We begin with a nanobody of 116 residues, set against an autophagy-related protein from Stentor coeruleus.

Here is the target: MWKFKEDHTLDERKKEVGKIARFWPDKIPMVLEKFKNSRLDNIPKAKLLCPRTYSFFQFISCLRTKLKLDSKQALYVFANEKQLVTGDKSILELYEECKDEDGFLYLKYCEHETLGCNYNLSSE

And here is the starting binder: QVQLVESGGGLVQPGGRLRLSCAASGFIFSLEVMQWYRQSPGTERELVAAISADGRITDYGDSVKGRFTISRDNAKTTVYLEMNSLKPEDTATYYCSAYEFLFQYWGRGTQVTVSS

Numbering runs sequentially along each chain, with no antibody scheme. Every structure and every effect on binding here comes from computation, not from experiment.

The binder's CDR1 and CDR2 gather around target F23 and W24. Its CDR3 lies along a target strand, where binder L102 makes a backbone hydrogen bond with target L49, and reaches a helix carrying F59, C62 and K66. Each round mutates the best design so far, which I call the template.

## Round 1: positions 57 and 58

We change I to L at position 57 and T to I at position 58, and by the model's reckoning get a stronger binder than the start. In CDR2, L57 rests on target R22 and F23 just as isoleucine did, while I58 only grazes F23. The contacts don't explain the gain, but both mutations enter the template.

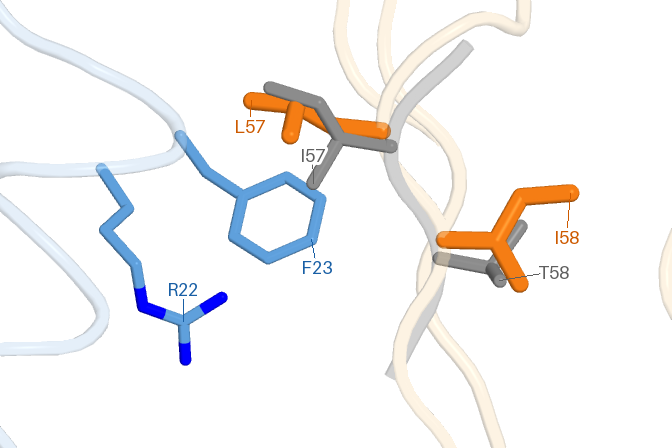
Positions 57 (I to L) and 58 (T to I) beside target R22 and F23, with old side chains gray, new ones orange and target residues blue. In every panel, a dashed line is a polar contact in that particular model; the text counts only contacts that most of the models share.

## Round 2: positions 33 and 101

With V to P at position 33 and F to E at position 101, predicted binding comes out stronger. P33 keeps valine's hold on target F23 and W24. In CDR3, a loosely placed phenylalanine gives way to E101, which makes a backbone hydrogen bond to target K27. Binder E32 gains a salt bridge to K27, though binder D59 loses one to target R22. Better anchoring near K27 may help, and we keep both mutations.

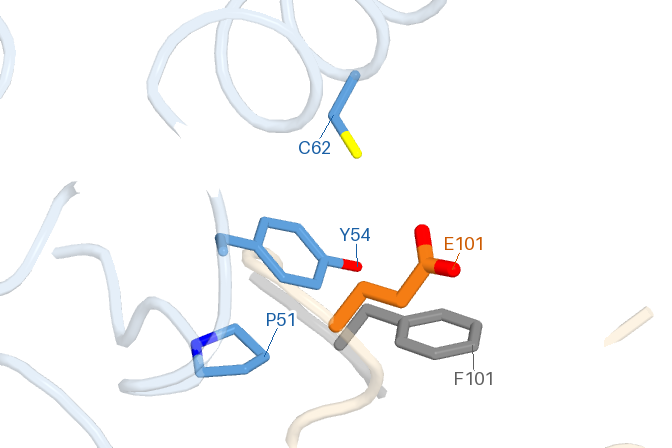
F to E at position 101, near target P51, Y54 and C62.

## Round 3: positions 33 and 58

Once we put in P to Y at position 33 and I to V at position 58, the binder is predicted to hold far more loosely. Y33 hydrogen-bonds to the backbone of target F23 and reaches P25, but binder S52 loses touch with F23. Position 58 stays marginal. The big ring may crowd its neighbours, so the template stands.

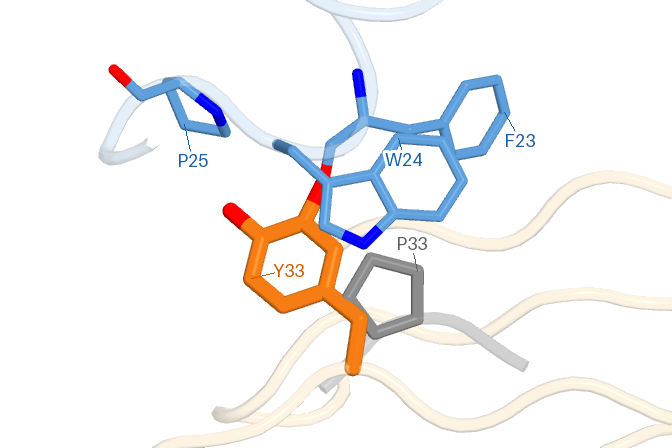
P to Y at position 33, with target F23, W24 and P25.

## Round 4: positions 102 and 104

Together, L to I at position 102 and Q to E at position 104 are predicted to benefit binding. I102 keeps the backbone bond to target L49 and now packs against that residue too, letting go of Y54. Branching close to the backbone suits a strand, which may matter here. E104 brushes target K45 and K47, a sensible neighbourhood for an acid. Binder Q35 gains a hydrogen bond to target K19, while the bridge from binder E32 goes. Credit can't be divided, and both mutations join the template.

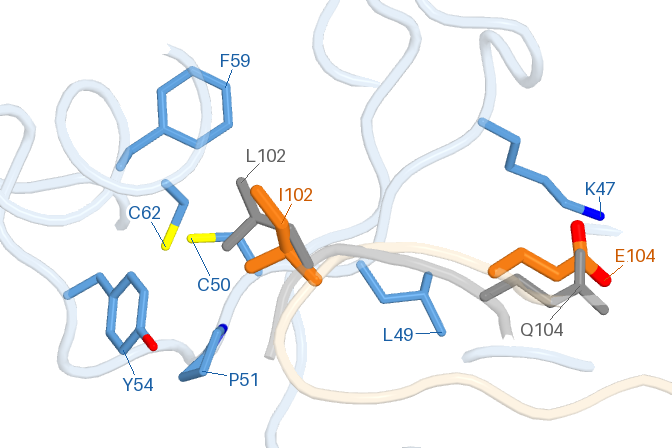
L to I at position 102 and Q to E at position 104, with target K47, L49, C50 and F59.

## Round 5: positions 50 and 103

The computed outcome of A to L at position 50 and F to D at position 103 is a large loss of binding. Binder F103 lay among target I43, L48, C62, L63 and K66; aspartate keeps only a salt bridge to K66, probably poor payment for that greasy surface. The bulkier L50 spreads from target F23 onto K19 and W24, and binder Q35 loses its bond to K19. We keep neither.

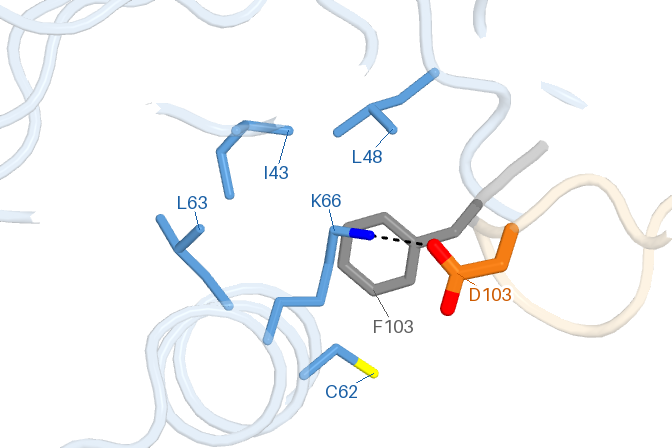
F to D at position 103, among target I43, L48, C62, L63 and K66.

## Round 6: positions 50 and 102

If I had to sum up the prediction for A to Y at position 50 and I to W at position 102, it'd be far worse. Y50 hydrogen-bonds to the backbone of target F23, but binder P33 comes off that residue. W102 leaves target C50 for L48, L63 and K66. Both rings may be too large for their places, and both are dropped.

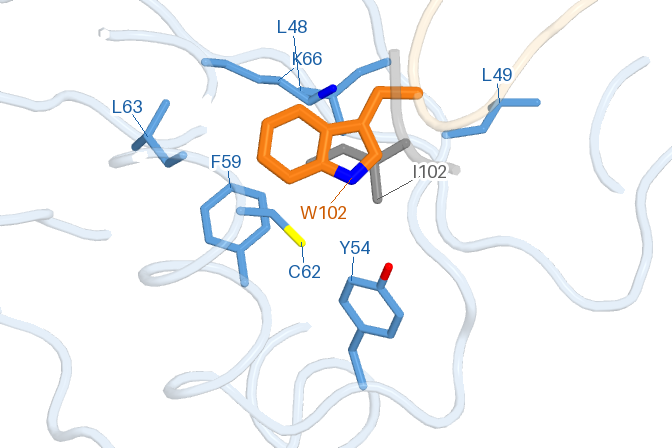
I to W at position 102, with target L48, L49, F59, L63 and K66.

## Round 7: positions 99 and 102

Next come Y to P at position 99 and I to V at position 102, which the model reckons a much weaker binder. In CDR3, Y99 lay across target W24 and L49; proline merely grazes K27. V102 retains the backbone bond but no longer packs on target L49 or C50. Uncovering L49 plausibly costs us, and the template stays.

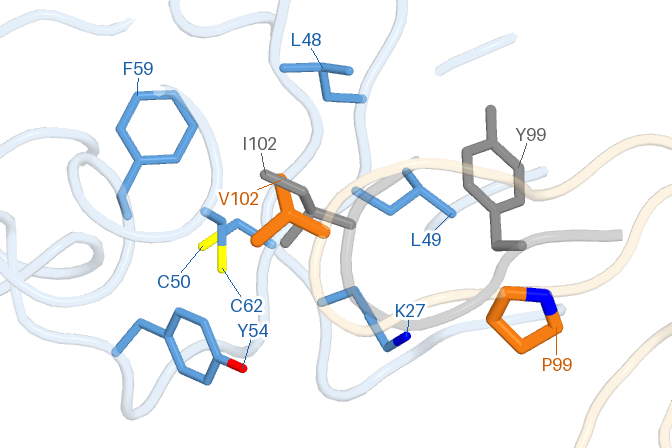
Y to P at position 99 and I to V at position 102, with target K27, L49 and C50.

## Round 8: positions 99 and 102

With Y to H at position 99 and I to L at position 102, modelled binding comes out weaker. H99 still meets target W24 and L49, though with a smaller, more polar ring. L102 trades packing on target L49 for Y54, and binder F103 slips off target C62. The fit seems less snug, so we keep neither.

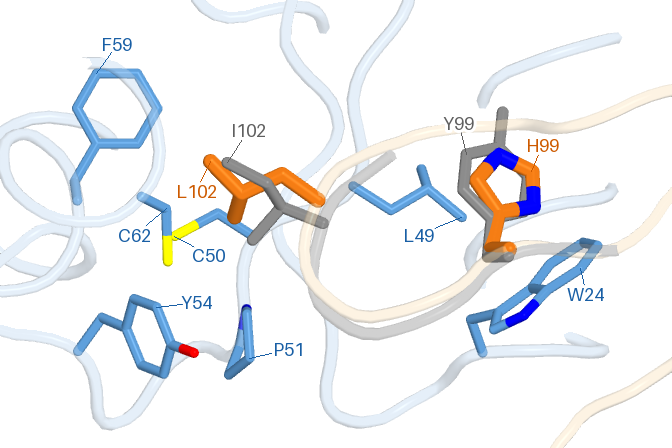
Y to H at position 99 and I to L at position 102, with target W24, L49 and Y54.

## Round 9: positions 59 and 102

After D to N at position 59 and I to V at position 102, the binder is expected to bind more loosely. In this template, CDR2's D59 again forms a salt bridge with target R22, which neutral asparagine cannot keep. The shorter V102 stops packing on target L49 and F59. Either loss could be responsible, and the template is unchanged.

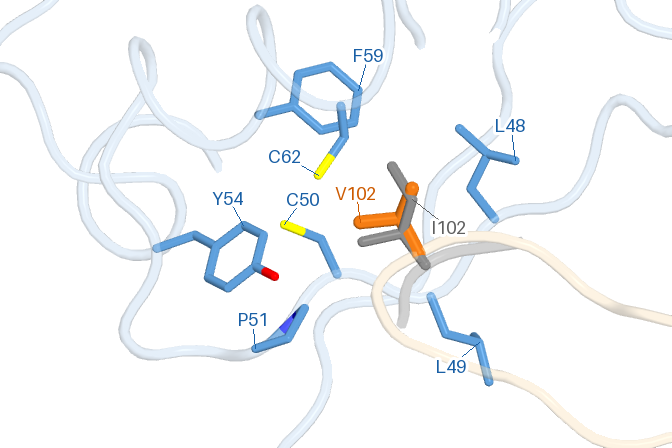
I to V at position 102, near target L49, C50 and F59.

## Round 10: positions 57 and 102

Applied together, L to W at position 57 and I to T at position 102 are predicted to be very detrimental. W57 still lies on target R22 and F23, but binder D59 loses its salt bridge. T102 brings a hydroxyl into a nonpolar patch and gives up packing on target L49 and C62, suggesting that branching alone isn't enough. Both are set aside.

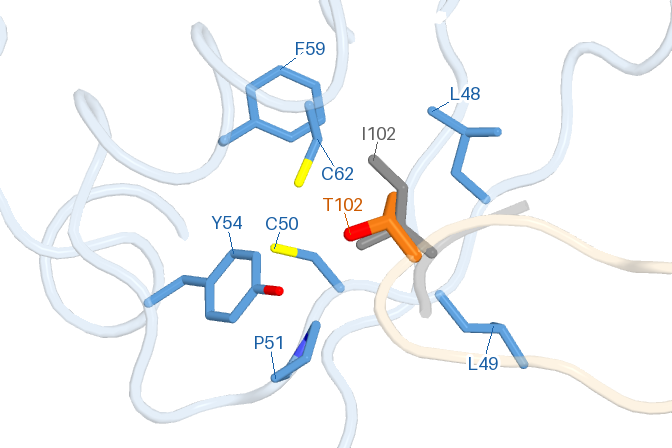
I to T at position 102, near target L49, C50, F59 and C62.

## Round 11: positions 59 and 102

The modelled outcome of D to G at position 59 and I to L at position 102 is a loss of binding. Glycine has no side chain to pair with target R22 or cover F23. L102 again leans toward target Y54, and binder F103 loses target C62 and L63. Both patches appear to suffer, so the template holds.

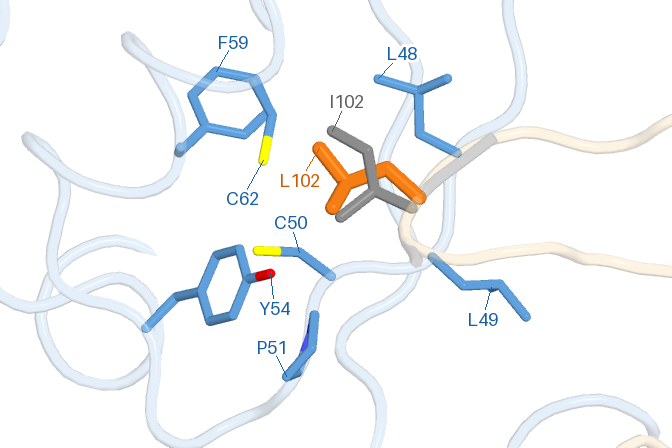
I to L at position 102, near target L49, Y54, F59 and C62.

## Round 12: positions 33 and 59

My verdict on P to W at position 33 and D to W at position 59, going by the prediction, is much worse. W33 extends to target P25 and hydrogen-bonds to D26. W59 lies on target R22 without the salt bridge, and binder Q35 loses target K19. The added bulk probably shifts the binder's seating, and we discard both.

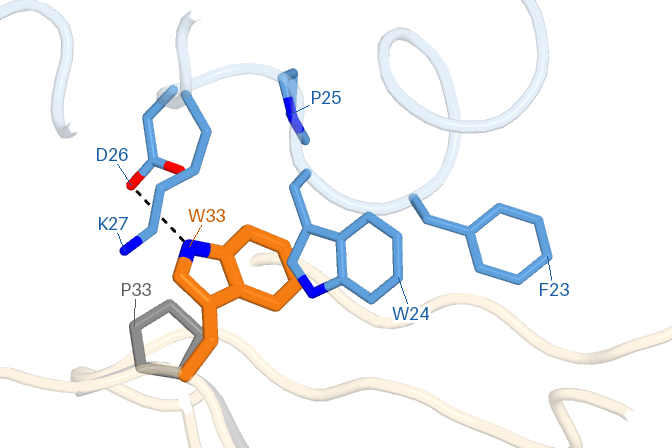
P to W at position 33, with the old binder laid onto the new pose, beside target F23, W24, P25 and D26.

## Round 13: positions 53 and 100

By the model's reckoning, A to P at position 53 and E to S at position 100 give about as good a binder as the template. Neither position touches the target steadily, before or after, which likely explains it. The template stays.

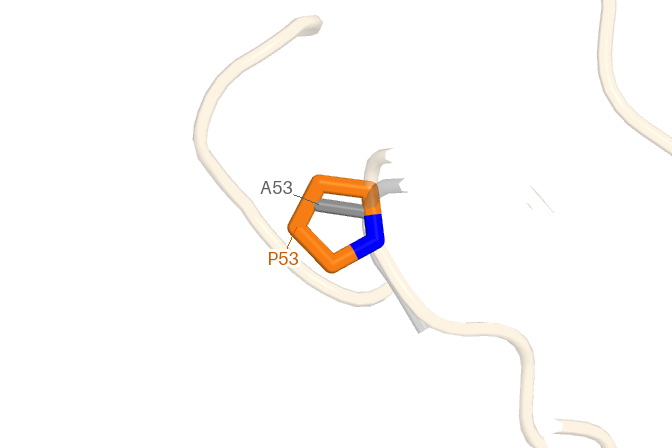
A to P at position 53, with no target residue close enough to draw.

## Round 14: positions 99 and 104

With Y to T at position 99 and E to R at position 104, predicted binding comes out far weaker. Threonine scarcely reaches target W24 and L49, and R104 puts a positive charge beside target K47. Lost packing and repulsion may both contribute, and neither mutation is kept.

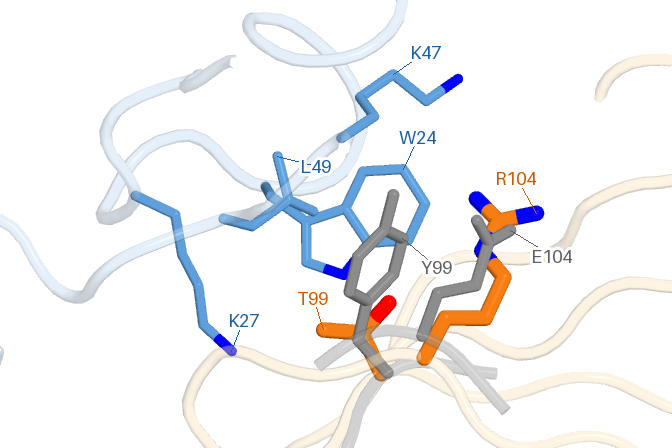
Y to T at position 99 and E to R at position 104, with target W24, K47 and L49.

## Round 15: positions 57 and 100

With L to I at position 57 and E to A at position 100 in place, the binder is expected to bind much as before. I57 keeps target F23 but leaves R22, and position 100 still makes no steady contact. So leucine at 57 seems dispensable, although the template retains it.

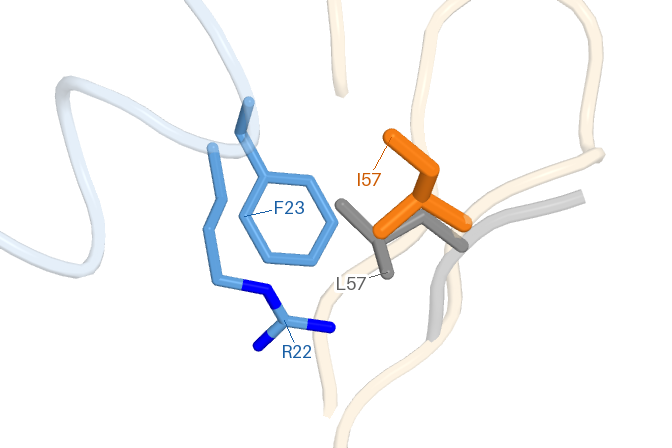
L to I at position 57, beside target R22 and F23.

## Round 16: positions 99 and 101

Changing Y to R at position 99 and E to R at position 101 is predicted to harm binding greatly. R99 still packs on target W24 and L49, but brings its charge near K47. R101 keeps glutamate's hydrogen bonds to target K27 and Y54 while losing C62. Binder I102 also loses its backbone bond to L49. Positive charge may unsettle the loop on this lysine-rich surface, so we keep neither.

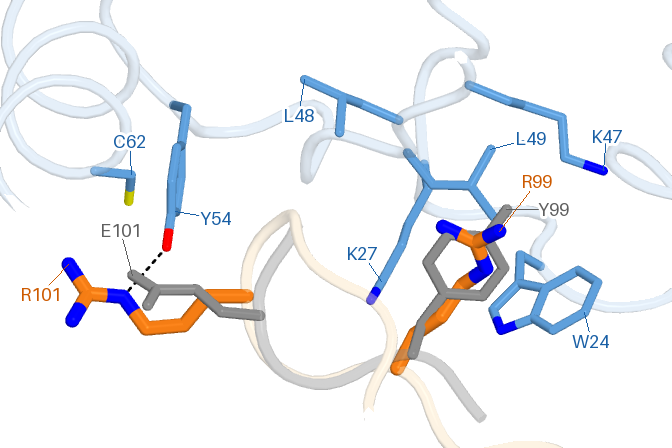
Y to R at position 99 and E to R at position 101, with target W24, K27, K47, L49 and Y54.

## Round 17: positions 102 and 103

The predicted outcome of I to L at position 102 and F to D at position 103 is a loss of binding. L102 keeps its backbone bond but stops packing on target L49 and C50. D103 again swaps a broad nonpolar contact for a salt bridge to target K66. The drop is milder than in round 5, hinting that L50 did harm there. The template stands.

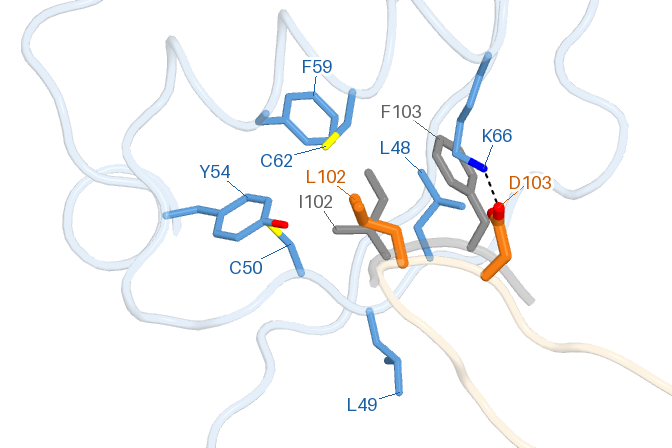
I to L at position 102 and F to D at position 103, with target L48, L49, C50 and K66.

## Round 18: positions 103 and 105

In a word, the forecast for F to M at position 103 and Y to Q at position 105 is worse. M103 keeps target I43, L48 and K66, but drifts from C62 and L63 toward P44 and K45. Q105 loses tyrosine's faint touch on K66. A flexible chain may fill this site less well than a ring, and both mutations are dropped.

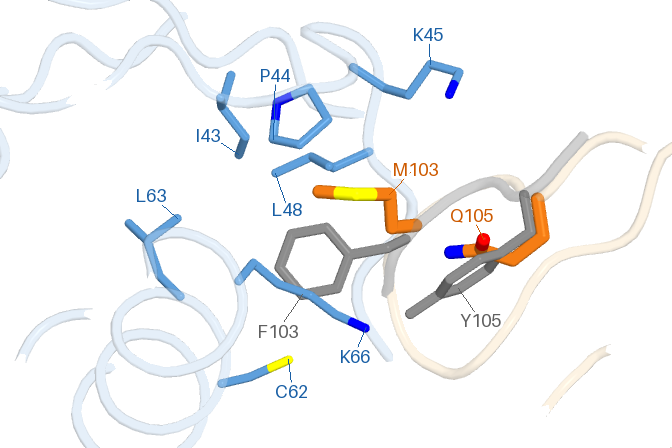
F to M at position 103 and Y to Q at position 105, with target I43, L48, C62, L63 and K66.

## What the predictions favor

The best design is the one from round 4, carrying P33, L57, I58, E101, I102 and E104. It is predicted to bind far better than the start, with a confidently modelled interface.

Here is its sequence: QVQLVESGGGLVQPGGRLRLSCAASGFIFSLEPMQWYRQSPGTERELVAAISADGRLIDYGDSVKGRFTISRDNAKTTVYLEMNSLKPEDTATYYCSAYEEIFEYWGRGTQVTVSS

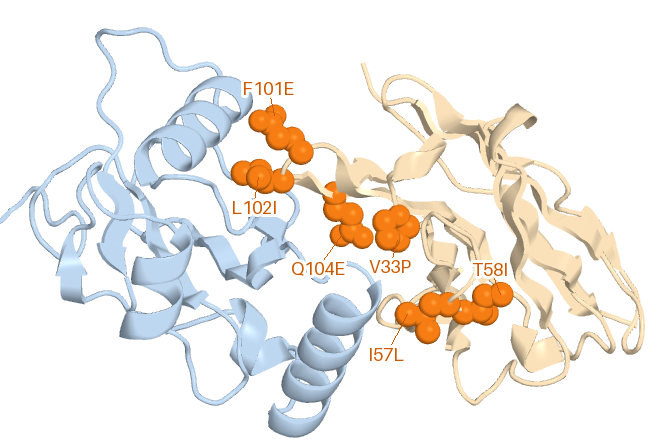
The whole final complex, with the target pale blue, the binder pale orange and side chains that differ from the start as orange spheres.

Mutations always came in pairs, so preferences at single positions are inferences. Around target F23 and W24, the predictions favor compact binder residues at 33 and 50, leucine or isoleucine at 57, and aspartate at 59 to pair with target R22.

In CDR3, they favor tyrosine at 99 across target W24 and L49, isoleucine at 102 with its backbone bonded to L49, and phenylalanine at 103 against target I43, L48, C62 and L63. Glutamates suit binder positions 101 and 104, near the target's lysines, while 53 and 100 look tolerant.

They argue against bulk at binder positions 33 and 50, arginines in CDR3 near target K47, and giving up nonpolar packing at 103 for a salt bridge.